The target is a DUF3227 domain-containing protein.

Target sequence: MEYSTLRKVIKDSIESGLSVLGDGPKDAIITHFLKRYRLRSLEDVAEYSKEFEEFLKLVFGAGAMYLLKAIVKKMFENLDLEYISTEMSFSEAVSEVRKMVKPIR

Starting nanobody, numbered sequentially rather than by an antibody scheme: QVQLQESGGGLVQAGGSLRLSCAVSGSISNLLSVGWYRQAPGKQREFVASISTRGTTRYRDSVKGRFTISRDNAKNTVYLQMNSLKPEDTAVYYCNAIVPNPVIPIIDDEYWGQGTQVTVSS

The predicted pose of the binder on its target:
Amino acid sequence: MEYSTLRKVIKDSIESGLSVLGDGPKDAIITHFLKRYRLRSLEDVAEYSKEFEEFLKLVFGAGAMYLLKAIVKKMFENLDLEYISTEMSFSEAVSEVRKMVKPIR
Amino acid sequence: QVQLQESGGGLVQAGGSLRLSCAVSGSISNLLSVGWYRQAPGKQREFVASISTRGTTRYRDSVKGRFTISRDNAKNTVYLQMNSLKPEDTAVYYCNAIVPNPVIPIIDDEYWGQGTQVTVSS
Repeated sequence: MEYSTLRKVIKDSIESGLSVLGDGPKDAIITHFLKRYRLRSLEDVAEYSKEFEEFLKLVFGAGAMYLLKAIVKKMFENLDLEYISTEMSFSEAVSEVRKMVKPIR
Repeated sequence: QVQLQESGGGLVQAGGSLRLSCAVSGSISNLLSVGWYRQAPGKQREFVASISTRGTTRYRDSVKGRFTISRDNAKNTVYLQMNSLKPEDTAVYYCNAIVPNPVIPIIDDEYWGQGTQVTVSS
């Protein structure tokens, strides 16, 4: 898979996982995260997965775990990967799927 | 509460180099990152580079490979090494600090320096 495709999957998976909050809170959280880390798009979470995980924990405390697990589940589904319910953190999951990126010639 | 002082700007010929400095002082124990932005006359301010306290760096695509951002923690100073300068790099360069509020850490306080002029002649 191309790296640009993985970046888009990460963005889409985050938006899908956060949709349970409703559009207003979802958009506010995304906007704040991007400004805080000086990012253009959720696609950049491919390189900022630890920061995104820390940010959700800051906002939601222990409840962030449920959101992060929902995002990981969406990410694996969107990549047509078998999601085995594991103790893998969000940043670990992003690291693992990045290993599936084809080397650029 | 937080003060930023840019220095190192000036006039340089195309192909030359400059190093900008941003000295950060004040209540900075919660400092998250320092960024460099630039604004040419009649244009919008644009992102150039940033460095977090964790050491993560980002660059605008047009400066990658030519500019390097770095940090000296002992001096609380962030540097922007600008090599292979082009006339289109001519702008006022501003540093910016993002500092989470110590009482309500989800709120970010944002601070700007006064700017330093960089002029690249052809």

All structures and binding effects described here are computed predictions, and none has been measured.

## Round 1: Gly35 and Ile98

Would the binder mutations p.Gly35Leu and p.Ile98Val tighten or loosen the grip on the target?

Result: Loosen it greatly, by prediction. In the starting binder, Gly35 (CDR1) grazes target Arg38, while Ile98 (CDR3) rests against target Arg36 and Arg38. The variant cannot be placed reliably on the target. Leucine may crowd Arg38, or the shorter valine may leave a gap. The starting design is kept.

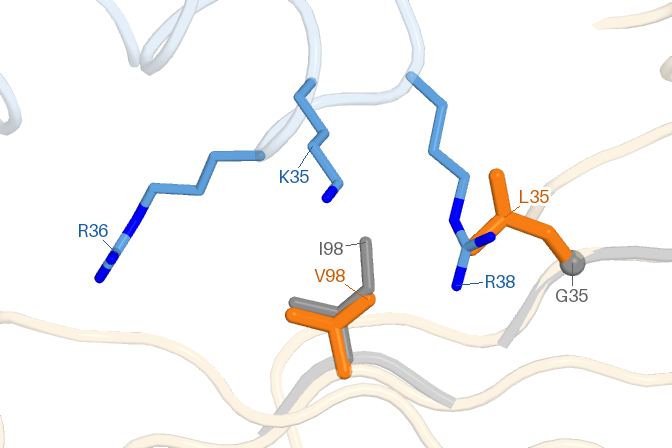
Mutations p.Gly35Leu and p.Ile98Val overlaid on the earlier pose, with old side chains gray, new ones orange, and target Lys35, Arg36 and Arg38 blue. Here and below, any dashes link polar atoms that lie close in one sampled model; a bond that most other predictions lack is treated as absent in the text.

## Round 2: Pro105 and Ile106

Do p.Pro105Ser and p.Ile106Pro, both in CDR3, reduce the binder's affinity?

Result: No, predicted affinity stays about the same. Position 105 loses its backbone hydrogen bond to target Arg36. Pro106 keeps target Phe55 and Val59 but lets go of His32 and Leu58. Binder Ile107 now leans on target His32, which may partly compensate. Neither mutation is carried forward.

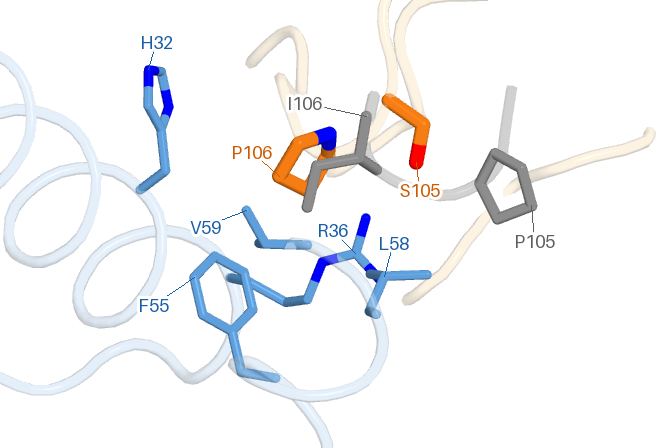
Mutations p.Pro105Ser and p.Ile106Pro beside target His32, Arg36, Phe55, Leu58 and Val59.

## Round 3: Ser33 and Ser50

Is pairing p.Ser33Ala with p.Ser50Asn harmful or helpful?

Result: Very harmful to predicted binding. Binder Ser33 (CDR1) hydrogen-bonds to target Arg38 through both backbone and side chain, and Ser50 (CDR2) brushes the same arginine. No convincing complex emerges for the variant. Alanine lacks the bonding hydroxyl and asparagine adds bulk nearby, so either could be responsible. Both are dropped.

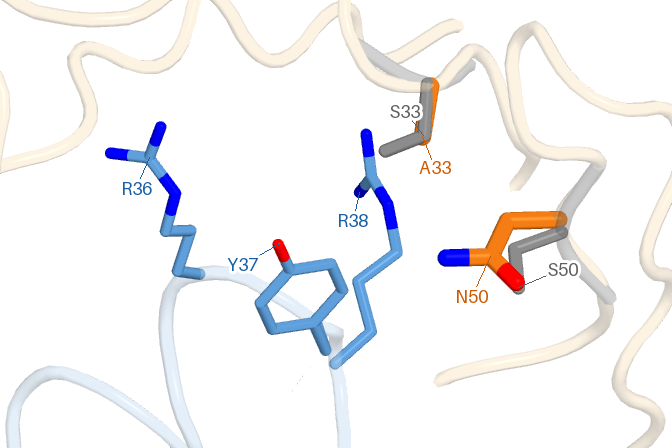
Mutations p.Ser33Ala and p.Ser50Asn overlaid on the earlier pose, with target Arg36, Tyr37 and Arg38.

## Round 4: Ser33 and Ile106

Could p.Ser33Asp with p.Ile106Val boost binding?

Result: No, modelled binding falls sharply, and the pair is discarded. Aspartate might seem a natural partner for target Arg38, while valine trims a side chain that reaches target His32, Phe55, Leu58 and Val59. Without a dependable bound structure, the contacts cannot show which mutation does the damage.

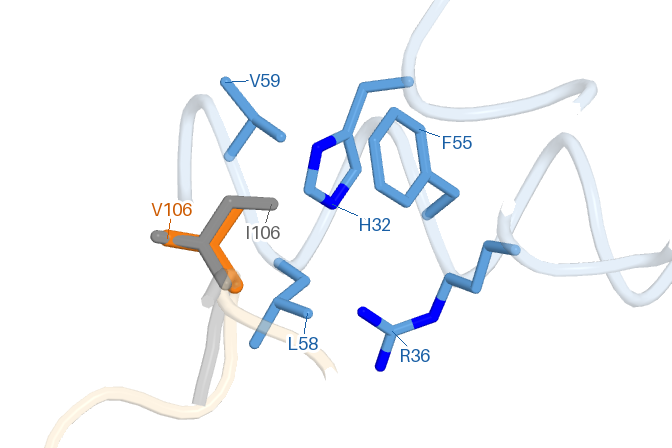
Mutation p.Ile106Val among target His32, Arg36, Phe55, Leu58 and Val59.

## Round 5: Arg54 and Thr56

How do p.Arg54Gly and p.Thr56Ile, both in CDR2, change affinity?

Result: They are predicted to lower it. Binder Arg54 forms salt bridges with target Glu51 and Glu54, and Thr56 lies against target Tyr48. Glycine removes the charge and may make the loop floppier, while isoleucine replaces a hydroxyl with nonpolar bulk. The variant's placement is uncertain, and it is set aside.

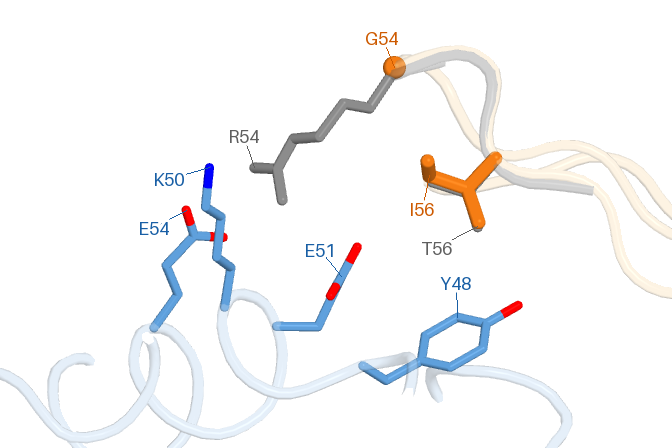
Mutations p.Arg54Gly and p.Thr56Ile overlaid on the earlier pose, with target Tyr48, Lys50, Glu51 and Glu54.

## Round 6: Arg58 and Pro105

Would p.Arg58Ser and p.Pro105Val tighten or loosen the grip?

Result: Loosen it, according to the prediction. Binder Arg58 (CDR2) hydrogen-bonds to the backbone of target Arg38 and lies along Leu39 and Tyr48; serine offers only a hydrogen bond to Tyr48. Val105 keeps the backbone bond to target Arg36 and picks up Leu58, which binder Ile106 releases. Losing arginine's reach may outweigh the gains. Neither mutation is kept.

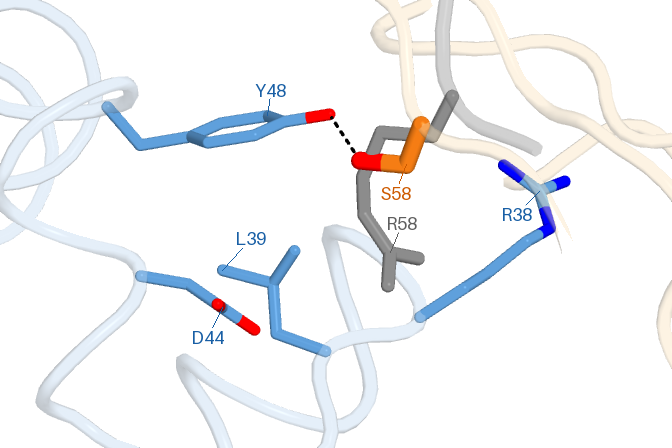
Mutation p.Arg58Ser near target Arg38, Leu39, Asp44 and Tyr48.

## Round 7: Ala97 and Pro105

Do p.Ala97Glu and p.Pro105Asn reduce affinity?

Result: Yes, computed affinity drops steeply, with no trustworthy pose. Binder Ala97 (CDR3) only skims target Arg38, and the Pro105 backbone bonds to target Arg36. A long, charged glutamate may fit poorly at the base of the loop, or asparagine may alter the loop's shape. The starting design remains the best so far.

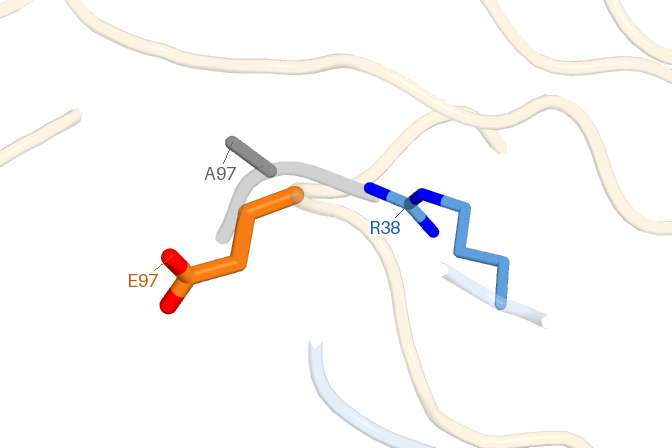
Mutation p.Ala97Glu overlaid on the earlier pose, with target Arg38.

## Round 8: Gly35 and Asn96

Is p.Gly35Leu together with p.Asn96Ser harmful or helpful?

Result: Severely harmful in the model, so both are dropped. Binder Asn96 (CDR3) holds target Arg38 through backbone and side-chain hydrogen bonds, and serine may be too short to do the same. As in round 1, a Leu35 variant finds no clear binding position. That suggests Arg38 needs the room glycine leaves, although neither round tests leucine alone.

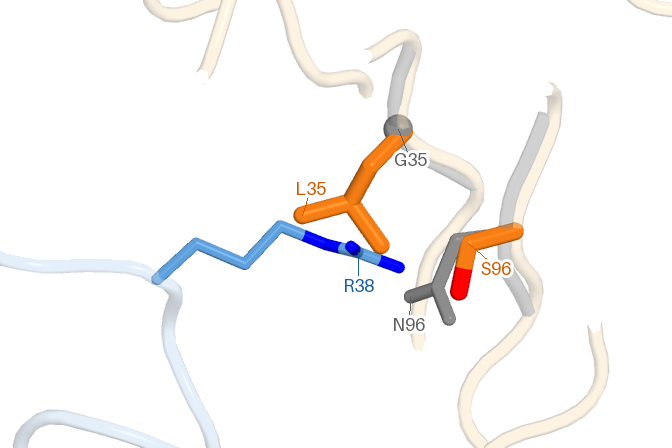
Mutations p.Gly35Leu and p.Asn96Ser overlaid on the earlier pose, with target Arg38.

## Round 9: Ile106

Could p.Ile106His boost binding?

Result: Yes, it boosts predicted binding and joins the best design so far. The histidine ring lies against the hydrophobic target residues Phe55, Leu58 and Val59, while binder Ile107 takes over the contact with target His32. Farther away, binder Arg58 gains hydrogen bonds to target Tyr48 and the target Tyr37 backbone, though binder Leu32 and Thr56 lose some packing. The benefit may come from this wider resettling.

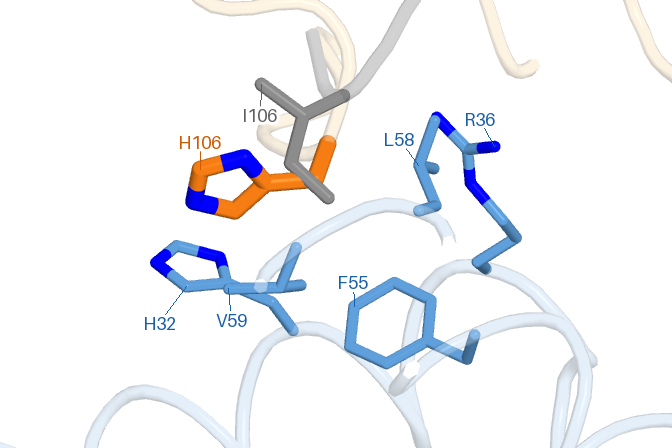
Mutation p.Ile106His among target His32, Arg36, Phe55, Leu58 and Val59.

## Round 10: Ala97

How does p.Ala97Gln change affinity?

Result: It lowers predicted affinity dramatically and is not kept. Alanine hardly meets target Arg38, yet this single mutation leaves no credible complex. Glutamine is uncharged, so its length or polarity is the likelier problem, and the same may apply to glutamate in round 7. A residue with little contact can still be tightly constrained.

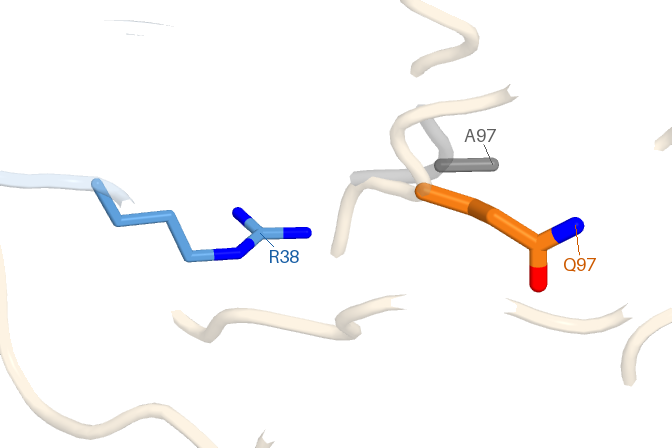
Mutation p.Ala97Gln next to target Arg38.

## Round 11: Ile98 and Glu110

Would p.Ile98Thr and p.Glu110Leu, both in CDR3, tighten or loosen the grip?

Result: They are expected to loosen it greatly. Binder Ile98 supports target Arg36 and Arg38, and Glu110 touches target Lys35. Threonine offers the arginines less nonpolar surface, and leucine removes a negative charge beside a lysine. Either might matter, but the variant's pose is too uncertain to tell. Both are discarded.

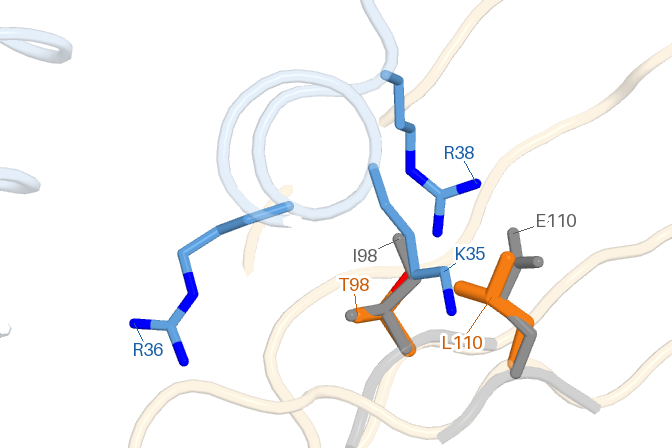
Mutations p.Ile98Thr and p.Glu110Leu overlaid on the earlier pose, with target Lys35, Arg36 and Arg38.

## Round 12: Val34 and Arg58

Do p.Val34Thr and p.Arg58Phe reduce affinity?

Result: Yes, the predicted loss is large, and no reliable complex forms. Phenylalanine cannot supply the hydrogen bonds that binder Arg58 makes to target Tyr48 and the target Tyr37 backbone. Val34 (CDR1) scarcely reaches target Arg38, so any harm from threonine may act through the binder's own fold. The round 9 design stands.

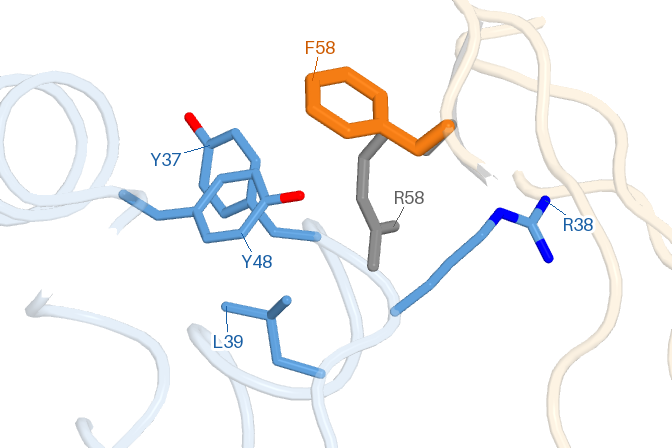
Mutation p.Arg58Phe overlaid on the earlier pose, with target Tyr37, Arg38, Leu39 and Tyr48.

## Round 13: Arg54 and Asp108

Is combining p.Arg54Leu and p.Asp108Ser harmful or helpful?

Result: Helpful, by prediction, and both join His106 in the best design so far. Binder Arg54 has no stable partner in the round 9 design, whereas leucine settles against target Lys50 and Glu51, presumably along their carbon stems. In CDR3, Ser108 trades a salt bridge with target Arg36 for a hydrogen bond and also touches Lys35. Binder Ser52 gains contact with target Tyr37 and a hydrogen bond to Glu51. Neither mutation can be credited alone.

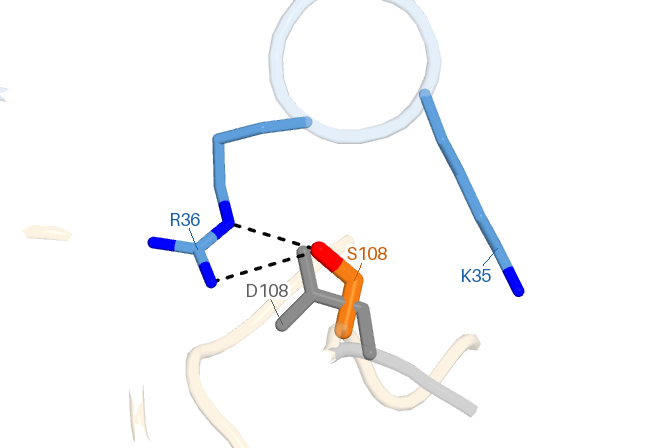
Mutation p.Asp108Ser beside target Lys35 and Arg36.

## Round 14: Leu54 and Ala97

Could p.Leu54His with p.Ala97Val boost binding?

Result: No, computed binding stays roughly level, and neither is adopted. His54 keeps leucine's contacts and adds a hydrogen bond to target Glu54. However, binder His106 and Ile107 lose their backbone bonds to target Arg36, perhaps cancelling the gain. Val97 still only grazes target Arg38, suggesting that a compact nonpolar residue is tolerated there.

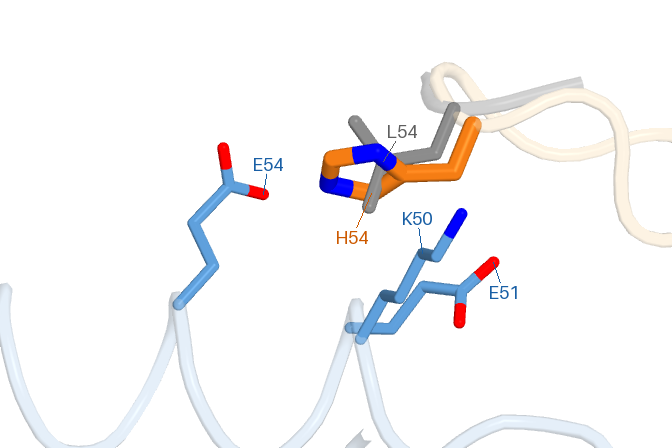
Mutation p.Leu54His near target Lys50, Glu51 and Glu54.

## Round 15: Ser33

How does p.Ser33Asp alone change affinity?

Result: It leaves predicted affinity essentially unchanged, so serine stays. Aspartate keeps the backbone bond to target Arg38 and forms a salt bridge with it, but the cost of stripping water from the charges may offset their attraction. The loss in round 4 may therefore reflect Val106, the combination or the different parent design.

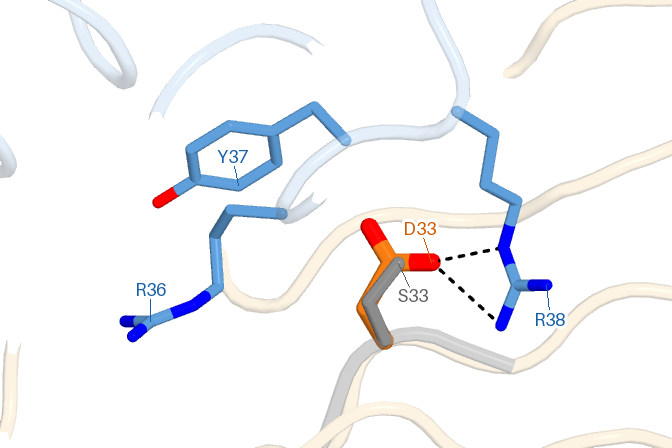
Mutation p.Ser33Asp beside target Arg36, Tyr37 and Arg38.

## Round 16: Ser50 and Pro105

Would p.Ser50Ala and p.Pro105Leu tighten or loosen the grip?

Result: The modelled grip becomes far looser, and both are dropped. Leu105 meets target Arg36 and Leu58 as proline does. Position 50 loses only a faint touch on target Tyr48, and binder Ser108 slips off target Lys35. These small shifts do not explain so large a decline.

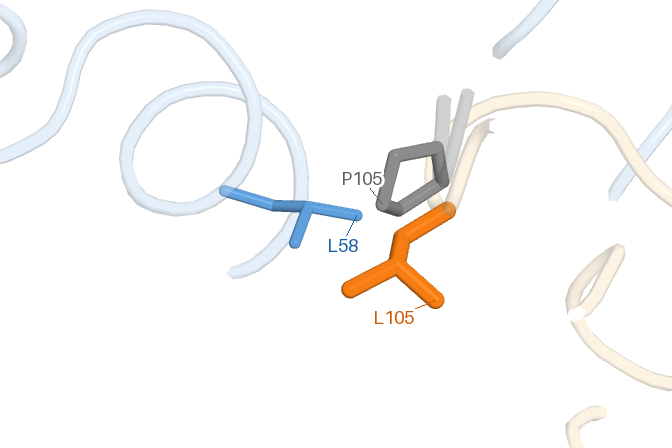
Mutation p.Pro105Leu next to target Leu58.

## Round 17: Ser50 and Ile107

Do p.Ser50Asp and p.Ile107Asn reduce affinity?

Result: Yes, predicted affinity falls heavily, and the binding position is unresolved. Binder Ser50 sits at the edge of target Arg38 and Tyr48, and the Ile107 backbone bonds to target Arg36. Asparagine, alanine and aspartate at position 50 all accompany large losses, hinting that serine matters, but each comes with a second mutation. The round 13 design stands.

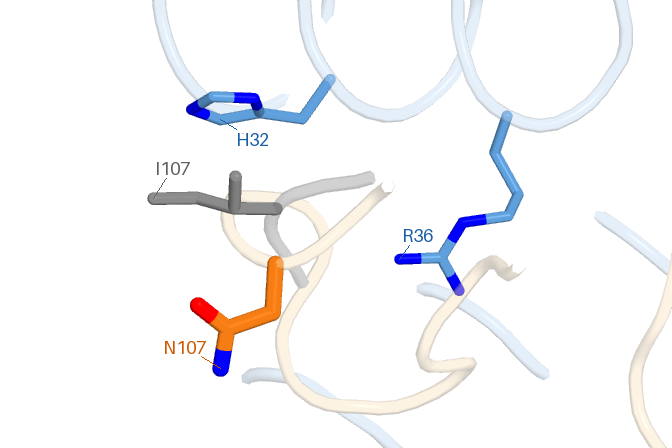
Mutation p.Ile107Asn overlaid on the earlier pose, with target His32 and Arg36.

## Round 18: Ser52 and Ser108

Is p.Ser52Thr plus p.Ser108Phe harmful or helpful?

Result: Very harmful to computed binding, so neither is kept. Thr52 (CDR2) preserves serine's contacts and adds target Tyr48. Phe108 rests on target Lys35 and Arg36 but loses serine's hydrogen bond to Arg36. Binder Ile107 also loses its bond to that arginine, and His106 leaves target Phe55, so the bulky ring may be displacing CDR3.

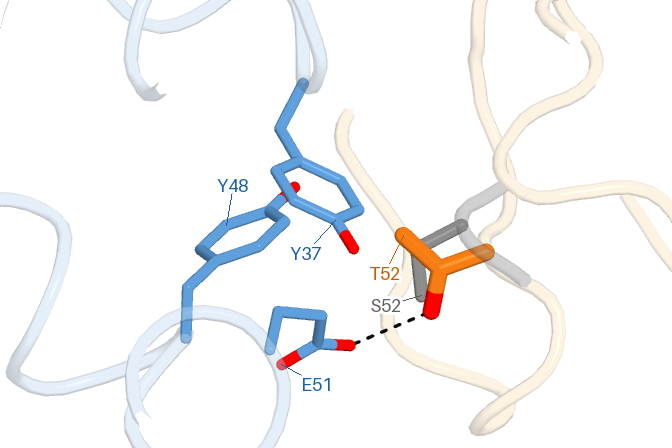
Mutation p.Ser52Thr near target Tyr37, Tyr48 and Glu51.

## Round 19: Thr53 and His106

Could p.Thr53Ser with p.His106Ile boost binding?

Result: Yes, predicted binding improves, and both are kept. Ser53 (CDR2), like threonine, only brushes target Tyr37. The restored Ile106 keeps target Val59 and the backbone bond to Arg36, but exchanges Phe55 for Ile29 and His32. Binder Leu31 also gains contact with target Leu58. Given round 9, the preferred residue at 106 may depend on its surroundings, or Ser53 may supply the benefit indirectly.

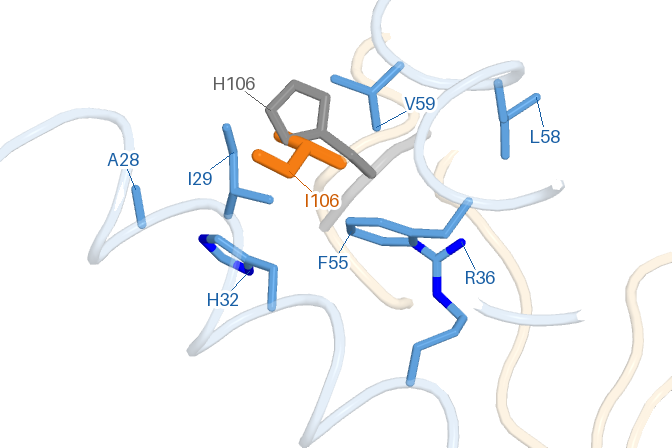
Mutation p.His106Ile among target Ala28, Ile29, His32, Arg36, Phe55, Leu58 and Val59.

## What this target wants

The best design overall comes from round 19. It differs from the start by p.Thr53Ser, p.Arg54Leu and p.Asp108Ser, and is predicted to bind far better, with a confidently modelled interface.

Final sequence: QVQLQESGGGLVQAGGSLRLSCAVSGSISNLLSVGWYRQAPGKQREFVASISSLGTTRYRDSVKGRFTISRDNAKNTVYLQMNSLKPEDTAVYYCNAIVPNPVIPIISDEYWGQGTQVTVSS

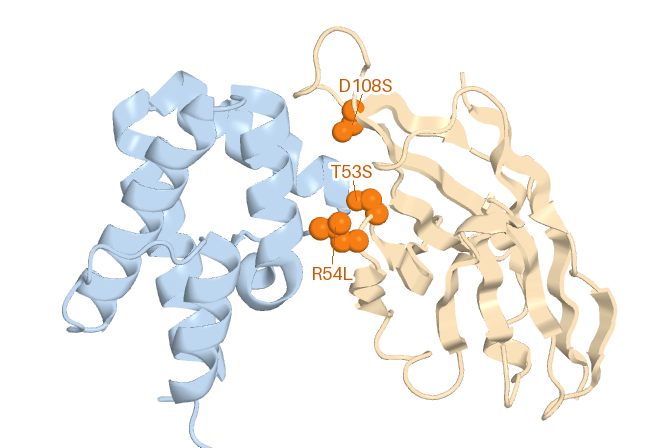
The whole final complex, with the target pale blue, the binder pale orange and side chains that differ from the start as orange spheres.

The predictions favor a snug pocket for the target's loop residue Arg38. Binder Ser33 and Asn96 provide hydrogen bonds, while Ile98 and the framework aromatics Tyr37 and Phe47 provide packing. Nearby binder positions do best when small: glycine at 35, serine at 50, and alanine or perhaps valine at 97.

They also favor a CDR3 that holds target Arg36 through the backbone of residues 105 to 107 and a small polar side chain at 108. Position 106 should cover the hydrophobic patch around target Val59, as isoleucine and histidine both can. In CDR2, the favored arrangement has the Ser52 and Thr56 hydroxyls bonding to target Glu51, Leu54 resting on target Lys50 and Glu51, and a long Arg58 reaching target Tyr48 and the Arg38 backbone.

The clearest thing to avoid is a long polar side chain at binder position 97. Paired mutations also argue against crowding the Arg38 pocket, removing its hydrogen-bonding groups, shrinking Ile98, replacing Arg58 or adding bulk at 108. An extra salt bridge does not by itself improve predicted binding, so close fit appears to be a better guide here than added charge.